Nanobody replacements at the surface of a plasmid stabilization system protein

The target is a plasmid stabilization system protein from Acetobacteraceae: MRASAVLTRQARHDLRAAIQYIGTEDLAAARALNDAVLQAARRLGHNPALGARRPALADERFRFWSLPRFSYLLVYTDRVSPPRILRVLHTARDLPRFLNARQP

The starting binder is a nanobody of 121 residues: EVQLVESGGGVVQPGRSLRLSCAASGFTDPFLHDHWVRQAPGKGLEWIGNIFDEDLAFYNPSLKSLVTISRDDSTNTLYLQMNSLRAEDTAIYYCARGNFLSLSVSYFDYWGKGTLVTVSS

Predicted structure:
């Protein structure tokens, strides 16, 4: 049995912050996000290559996994086993801070 | 105010080891991550590596066997261990904070002043 992907300390902090932010308005949505991240971690542990590479954002060390029902994106690496989830980012709020990585 | 301060540079003989430190203070932005970079005399900036947590480091492949990056989160201190030093390792060594997803050092947001390492007999 393959182990689930492991969240880094920063990714756990990201997730807690997202849950707290959403939970002030919608506790059910906050729980659903947490469950979706845990399910994604299991899937990525079983098949680390499922996430997409995004050359505009990052080099080949990193992959991205969209959470289908949320405006969140997981950043992870499959260069270790089990894979490590590095960040849990809100696509509109957080992702622009990474756009400087693709500028010449 | 934010600050990065490198230390541990100096003159060292070939074949010896050296450990550099970088003390960080004043940072609150969770999107900034730690990097080591060096610049040899007359050369461009060369990315050495970065680290997540205390145990997930990524390295420039050309330097991978020569260096180890570590971090003590309790003191907010970044370390660079260099082994089997050669004359070509003579450089100013910088710590920097920026986006971990890019290897392009031109986009790092914050830099220390650097610490000089000279490898000579």
């Amino acid at each position: 049995m393959r182990a689930s992907a492991v969240l880094t300390r920063q990714a756990r902090h990201d997730l807690r912050a997202a849950i707290q932010y959403i939970g002030t308005e919608d506790l059910a949505a906050a729980r659903a996000l947490n469950d979706a991240v845990l399910q994604a971690a299991r899937r990525l542990g079983h098949n680390p290559a499922l996430g997409a590479r995004r050359p505009a954002l990052a080099d080949e060390r990193f992959r991205f996994w969209s959470l289908p029902r949320f405006s969140y994106l997981l950043v992870y690496t499959d260069r270790v086993s089990p894979p490590r989830i590095l960040r849990v980012l809100h696509t509109a709020r957080d992702l622009p801070r990474f756009l400087n990585a693709r500028q010449p | 105010e934010v600050q990065l301060v490198e230390s541990g540079g100096g003159v060292v003989q070939p074949g010896r080891s050296l450990r550099l430190s970088c003390a960080a203070s004043g940072f609150t932005d969770p999107f900034l991550h730690d990097h080591w970079v060096r610049q040899a005399p007359g050369k461009g900036l060369e990315w050495i590596g970065n680290i997540f947590d205390e145990d997930l480091a990524f390295y420039n492949p050309s330097l991978k066997s020569l260096v180890t990056i570590s971090r003590d989160d309790s003191t907010n201190t970044l370390y660079l261990q260099m082994n089997s030093l050669r004359a070509e390792d003579t450089a100013i060594y910088y710590c920097a904070r920026g986006n971990f997803l890019s290897l392009s050092v031109s986009y790092f947001d914050y830099w220390g002043k650097g610490t000089l390492v000279t490898v000579s007999s």

The site is a hydrophobic patch on the target, formed by strand residues Phe62, Val75 and Leu86 and helix residue Phe98. Around it lie a loop running from Ala56 to Asp59 and several arginines. The starting binder covers the patch with Phe31 of CDR1, Phe52 and Phe58 of CDR2, and Phe100 and Leu101 of CDR3. Its Asp29, Asp55 and Asp73 form salt bridges with target Arg97, Arg84 and Arg9, respectively.

Residues are numbered sequentially along each chain, without an antibody numbering scheme. All structures and binding effects described here come from computation, and none has been measured.

1. Does the variant with leucine 101 to proline and serine 102 to threonine gain or lose affinity for the target? Neither; predicted affinity is about the same. In CDR3, Leu101 rests against target Ala58, Phe62 and Phe98, whereas proline meets Phe62 and Val75. Threonine adds a hydrogen bond to the backbone of target Leu57, where serine has no lasting contact. The whole binder shifts, gaining a hydrogen bond to target His13 but losing the salt bridge to Arg97, among other exchanges that may cancel out. The starting design remains the current lead.

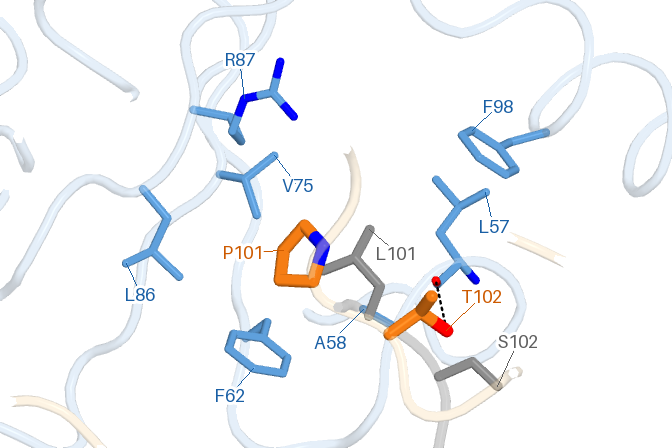
Leucine 101 to proline and serine 102 to threonine, with old side chains in gray, new ones in orange, and target residues including Leu57, Phe62 and Val75 in blue. The close-ups each come from a single predicted structure, whose polar contacts are dashed; the discussion ignores those that don't recur across predictions.

2. Is the variant with phenylalanine 58 to tyrosine and phenylalanine 100 to tryptophan a weaker or stronger partner? Far weaker, the prediction indicates. In the current lead, Phe58 lies against target Arg61, Phe62 and Thr77, and binder Phe100 against target Phe62 and Leu86. With both enlarged, the binder cannot be placed reliably. Crowding is plausible, but neither replacement can be singled out, and both are dropped.

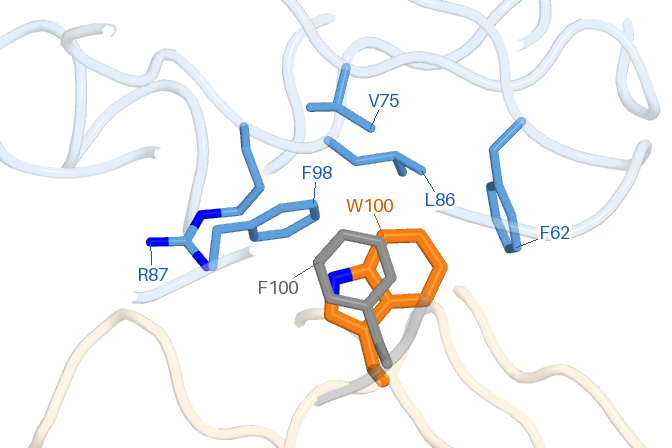
Phenylalanine 100 to tryptophan, with target Phe62, Val75, Leu86, Arg87 and Phe98.

3. Can phenylalanine 52 to leucine be regarded as beneficial for engaging the target? Yes, it is predicted to be beneficial. This CDR2 position touches target Leu86 with either side chain, while over in CDR3, Leu101 gains a backbone-to-backbone hydrogen bond with target Asp59. The smaller hydrophobic residue may let the neighboring loops settle more closely onto the site. This variant becomes the current lead.

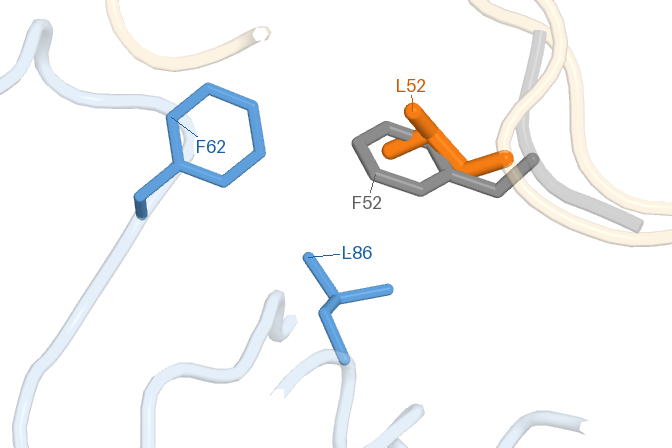
Phenylalanine 52 to leucine, beside target Phe62 and Leu86.

4. Do aspartate 55 to tryptophan and serine 102 to alanine together improve, impair or maintain binding? They are expected to impair it severely. Binder Asp55 pairs with target Arg84, while binder Ser102 only grazes target Asp59. The variant has no dependable bound arrangement. Trading a salt bridge for a bulky, neutral ring seems the likelier cause, though the pair leaves that unproven. Neither replacement is kept.

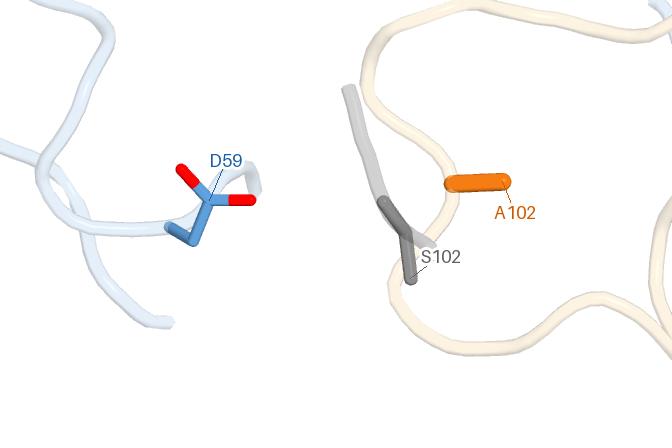
Serine 102 to alanine, near target Asp59.

5. Does leucine 101 to phenylalanine leave binding unchanged? No, computed binding goes down sharply. The ring keeps leucine's contacts with target Ala58 and Phe98 and adds Phe62, but the backbone hydrogen bond to target Asp59 disappears. An aromatic ring may be too bulky to sit comfortably here, even though it touches more of the patch. Leu101 stays.

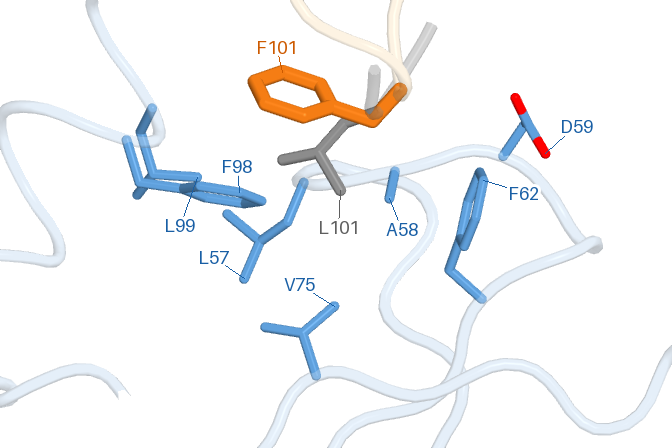
Leucine 101 to phenylalanine, among target Ala58, Asp59, Phe62 and Phe98.

6. Would you expect phenylalanine 100 to leucine to help this binder engage the target? No, it is predicted to hinder engagement. In the current lead, Phe100 spans target Phe62, Val75, Leu86, Arg87 and Phe98, and leucine no longer reaches Val75 or Arg87. Binder Leu56 also leaves target Val80, and the hydrogen bond to target Asp59 is lost. The broad ring appears to fill this space better, and it is retained.

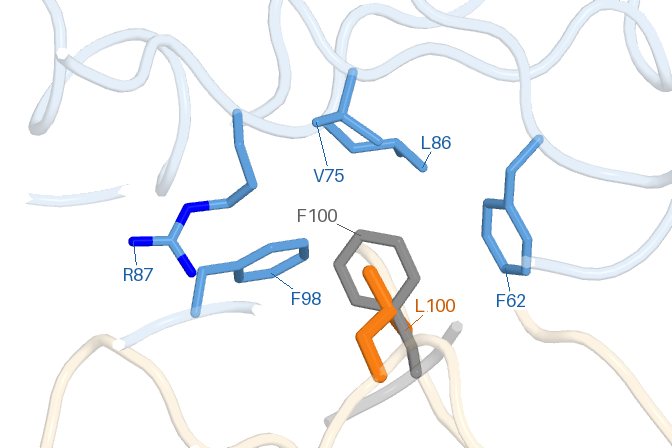
Phenylalanine 100 to leucine, with target Phe62, Val75, Leu86, Arg87 and Phe98.

7. Does the binder gain or lose affinity with aspartate 29 to glutamine and leucine 56 to glutamine? It loses a great deal of predicted affinity. Asp29 in CDR1 forms a salt bridge with target Arg97, and Leu56 in CDR2 nestles against target Val80 and Arg84. Glutamine supplies neither the charge of the first nor the nonpolar surface of the second, and no convincing complex emerges. Either change could be responsible, and both are set aside.

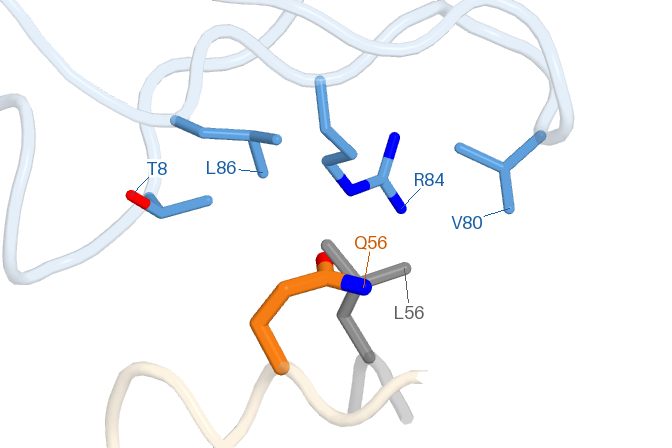
Leucine 56 to glutamine, near target Thr8, Val80, Arg84 and Leu86.

8. Does leucine 101 to arginine make the binder a weaker or stronger partner? Much weaker, as modelled. Leucine's packing against target Ala58 and Phe98 and its backbone bond to Asp59 give way to glancing contacts. New polar links form with target Arg61 and Arg9, but binder Phe58 loses target Phe62 and Thr77. A long, charged side chain probably suits this hydrophobic spot poorly. The current lead stands.

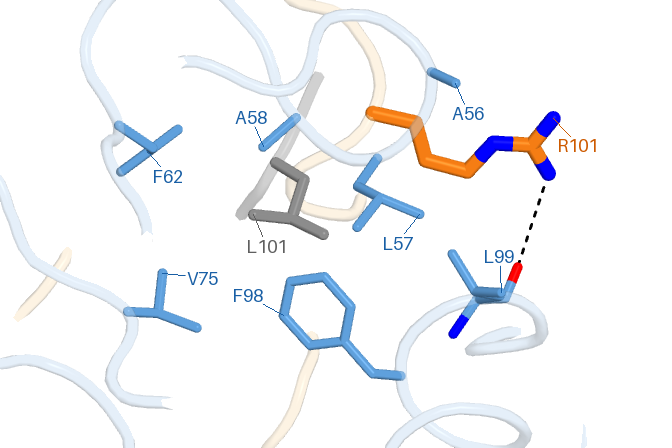
Leucine 101 to arginine, with target Ala56, Leu57, Ala58, Phe98 and Leu99.

9. Is leucine 56 to aspartate beneficial for engagement of the target? No, it is predicted to be highly detrimental. Leucine lies against target Val80 and Arg84, and with aspartate the binder has no well-defined position. An acid might seem a natural partner for arginine, but this lone replacement suggests that nonpolar contact with the valine and the arginine's hydrocarbon stem matters more. Leu56 is kept.

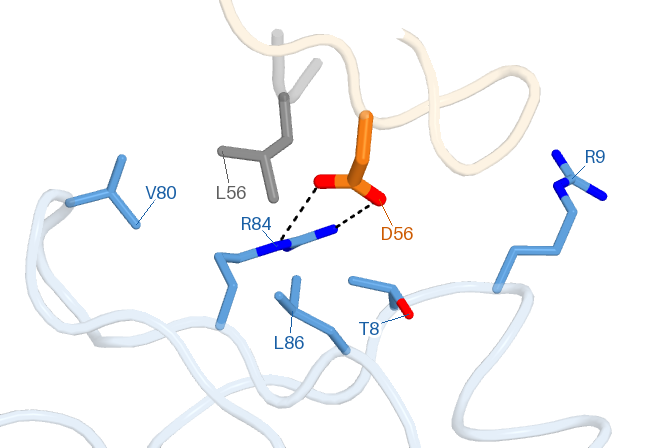
Leucine 56 to aspartate, near target Arg9, Val80, Arg84 and Leu86.

10. Are serine 102 to arginine and tyrosine 107 to leucine likely to improve, impair or maintain binding? They are predicted to improve it. Where serine only brushes target Asp59, the binder's new arginine lies along target Leu57 and hydrogen bonds to the backbone of Ala56 and Leu57. Its length and hydrogen-bond donors plausibly suit that loop. Binder position 107 exchanges packing against target Gln103 for a backbone hydrogen bond to the target's own Arg102. The credit cannot be divided, and both replacements enter the current lead.

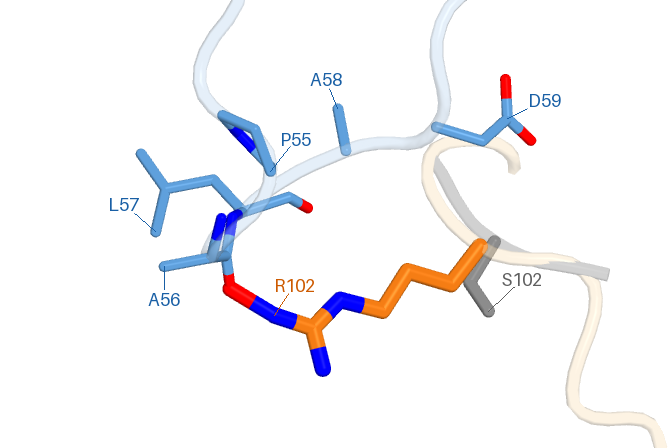
Serine 102 to arginine, alongside target residues Pro55 to Asp59.

11. Is binding unchanged by leucine 103 to phenylalanine? No, modelled binding goes down. Leu103 in CDR3 leans on target Arg61, and phenylalanine keeps that contact while also reaching target Asp59 and Phe62. The contacts do not explain the decline. The current lead keeps its leucine.

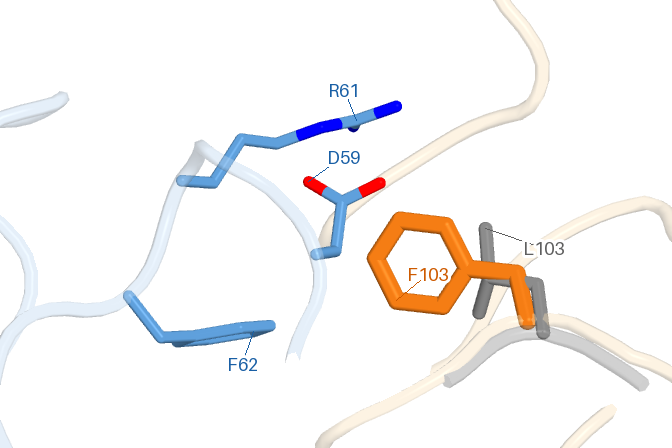
Leucine 103 to phenylalanine, with target Asp59, Arg61 and Phe62.

12. Should leucine 107 to glutamate and aspartate 109 to glutamine help the binder engage the target? No, predicted engagement seems unaffected. Binder Leu107 and Asp109 both hydrogen bond with target Arg102, whereas their replacements merely skim that end of the target chain. Since the bonds go at no evident cost, this edge of the interface probably contributes little. The variant is not carried forward.

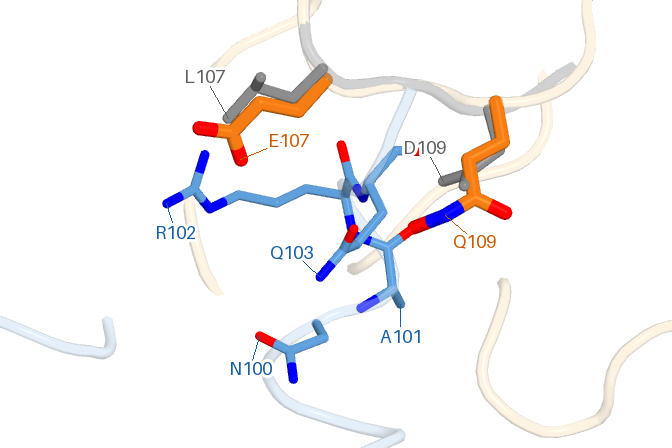
Leucine 107 to glutamate and aspartate 109 to glutamine, near target Asn100, Ala101, Arg102 and Gln103.

13. Is affinity gained or lost with leucine 56 to glutamate and arginine 102 to tyrosine? Computed affinity falls steeply. The variant gives up the leucine that touches target Val80 and Arg84 and the arginine that bonds to target Ala56 and Leu57, and its placement becomes uncertain. The result agrees with the other polar replacements at binder position 56, although tyrosine may add to the damage. Both are discarded.

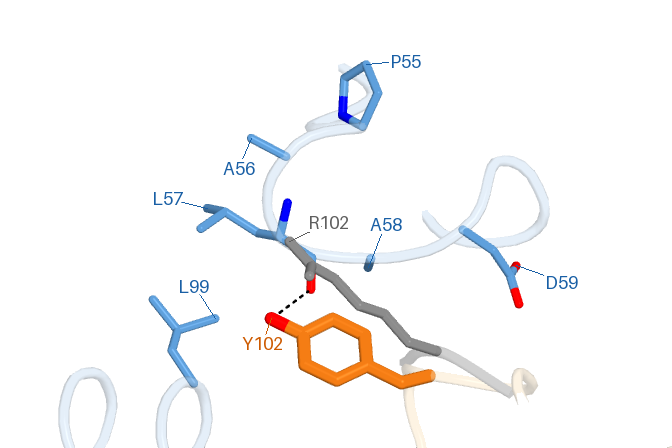
Binder arginine 102 to tyrosine, with target Ala56, Leu57, Asp59 and Leu99.

14. Now that the binder carries Arg102 and Leu107, does leucine 101 to phenylalanine make it a weaker or stronger partner? Weaker, by prediction. The ring keeps target Ala58, Phe62 and Phe98, adds Val75 and Leu86, and this time preserves the backbone bond to Asp59. However, binder Phe31 loses target Asp94, and binder Leu103 loses target Arg61. In both settings the ring gains contacts while others are lost, which suggests that its bulk disturbs the wider fit. The current lead is unchanged.

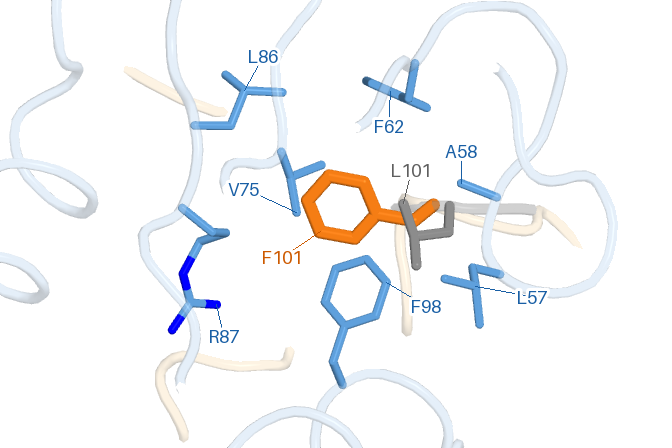
Leucine 101 to phenylalanine, among target Ala58, Phe62, Val75, Leu86 and Phe98.

15. Can leucine 101 to isoleucine be counted as beneficial? No, it is predicted to be inconsequential. Isoleucine keeps the contacts with target Ala58, Phe62 and Phe98 and the backbone bond to Asp59. Nearby, binder Arg102 picks up target Ala58, while binder Phe100 loses target Val75. A hydrophobic side chain of the same size apparently serves about as well, and Leu101 remains.

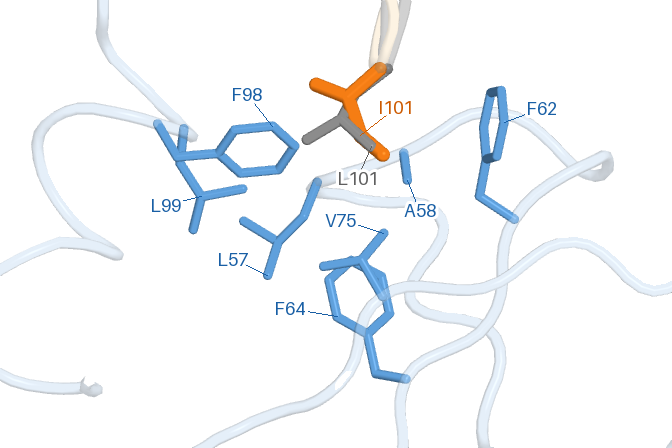
Leucine 101 to isoleucine, with target Ala58, Phe62, Val75 and Phe98.

16. Would phenylalanine 100 to valine with tyrosine 110 to methionine improve, impair or maintain binding? The pair is expected to impair it. Valine loses the ring's packing across the hydrophobic patch and makes only a backbone hydrogen bond to target Arg61. Binder position 110 has no persistent target contact in either form. Binder Asp109 gains a salt bridge with target Arg102, while binder Asp53 loses its bond to the backbone of target Arg9. The missing ring is the likelier cause, given the earlier result with leucine, but methionine may contribute. Neither is adopted.

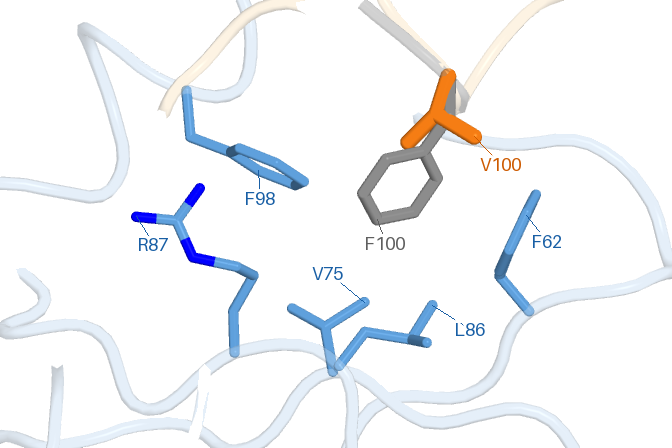
Phenylalanine 100 to valine, with target Phe62, Val75, Leu86, Arg87 and Phe98.

The best design overall combines phenylalanine 52 to leucine, serine 102 to arginine and tyrosine 107 to leucine. It is predicted to bind far better than the starting design, with moderate confidence in its modelled interface.

Its sequence is: EVQLVESGGGVVQPGRSLRLSCAASGFTDPFLHDHWVRQAPGKGLEWIGNILDEDLAFYNPSLKSLVTISRDDSTNTLYLQMNSLRAEDTAIYYCARGNFLRLSVSLFDYWGKGTLVTVSS

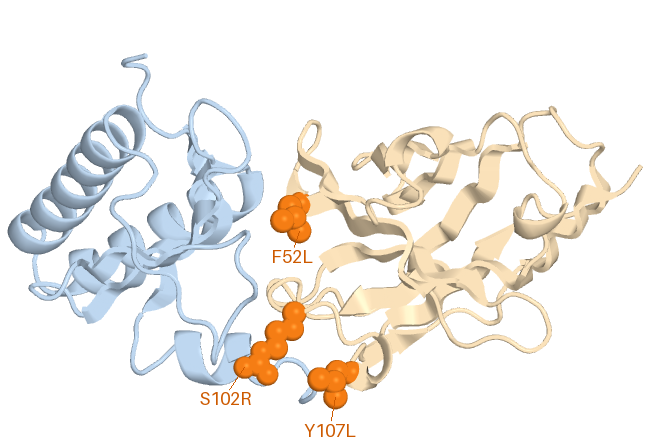
The whole final complex, with the target in pale blue, the binder in pale orange, and the changed side chains Leu52, Arg102 and Leu107 as orange spheres.

What does this target want from a binder? The predictions favor a closely fitted hydrophobic center over target Phe62, Val75, Leu86 and Phe98. On the binder, that means phenylalanine at 100, leucine or isoleucine at 101, and leucine in preference to phenylalanine at 52. Binder position 56 does best with nonpolar leucine against target Val80 and Arg84.

Around that center, the favored design has binder Arg102 reaching the backbone of target Ala56 and Leu57, though its predicted benefit is seen only together with Leu107. It also keeps binder Asp53, Asp55 and Asp73 facing target Arg84 and Arg9, although no variant isolates their contributions. Contacts from binder positions 107 and 109 appear dispensable.

The predictions argue against smaller aliphatic residues at binder position 100, phenylalanine or arginine at 101, phenylalanine at 103, and acidic or other polar residues at 56. They also disfavor enlarging positions 58 and 100 together. At this site, matching a side chain to its space seems to count for more than adding contacts.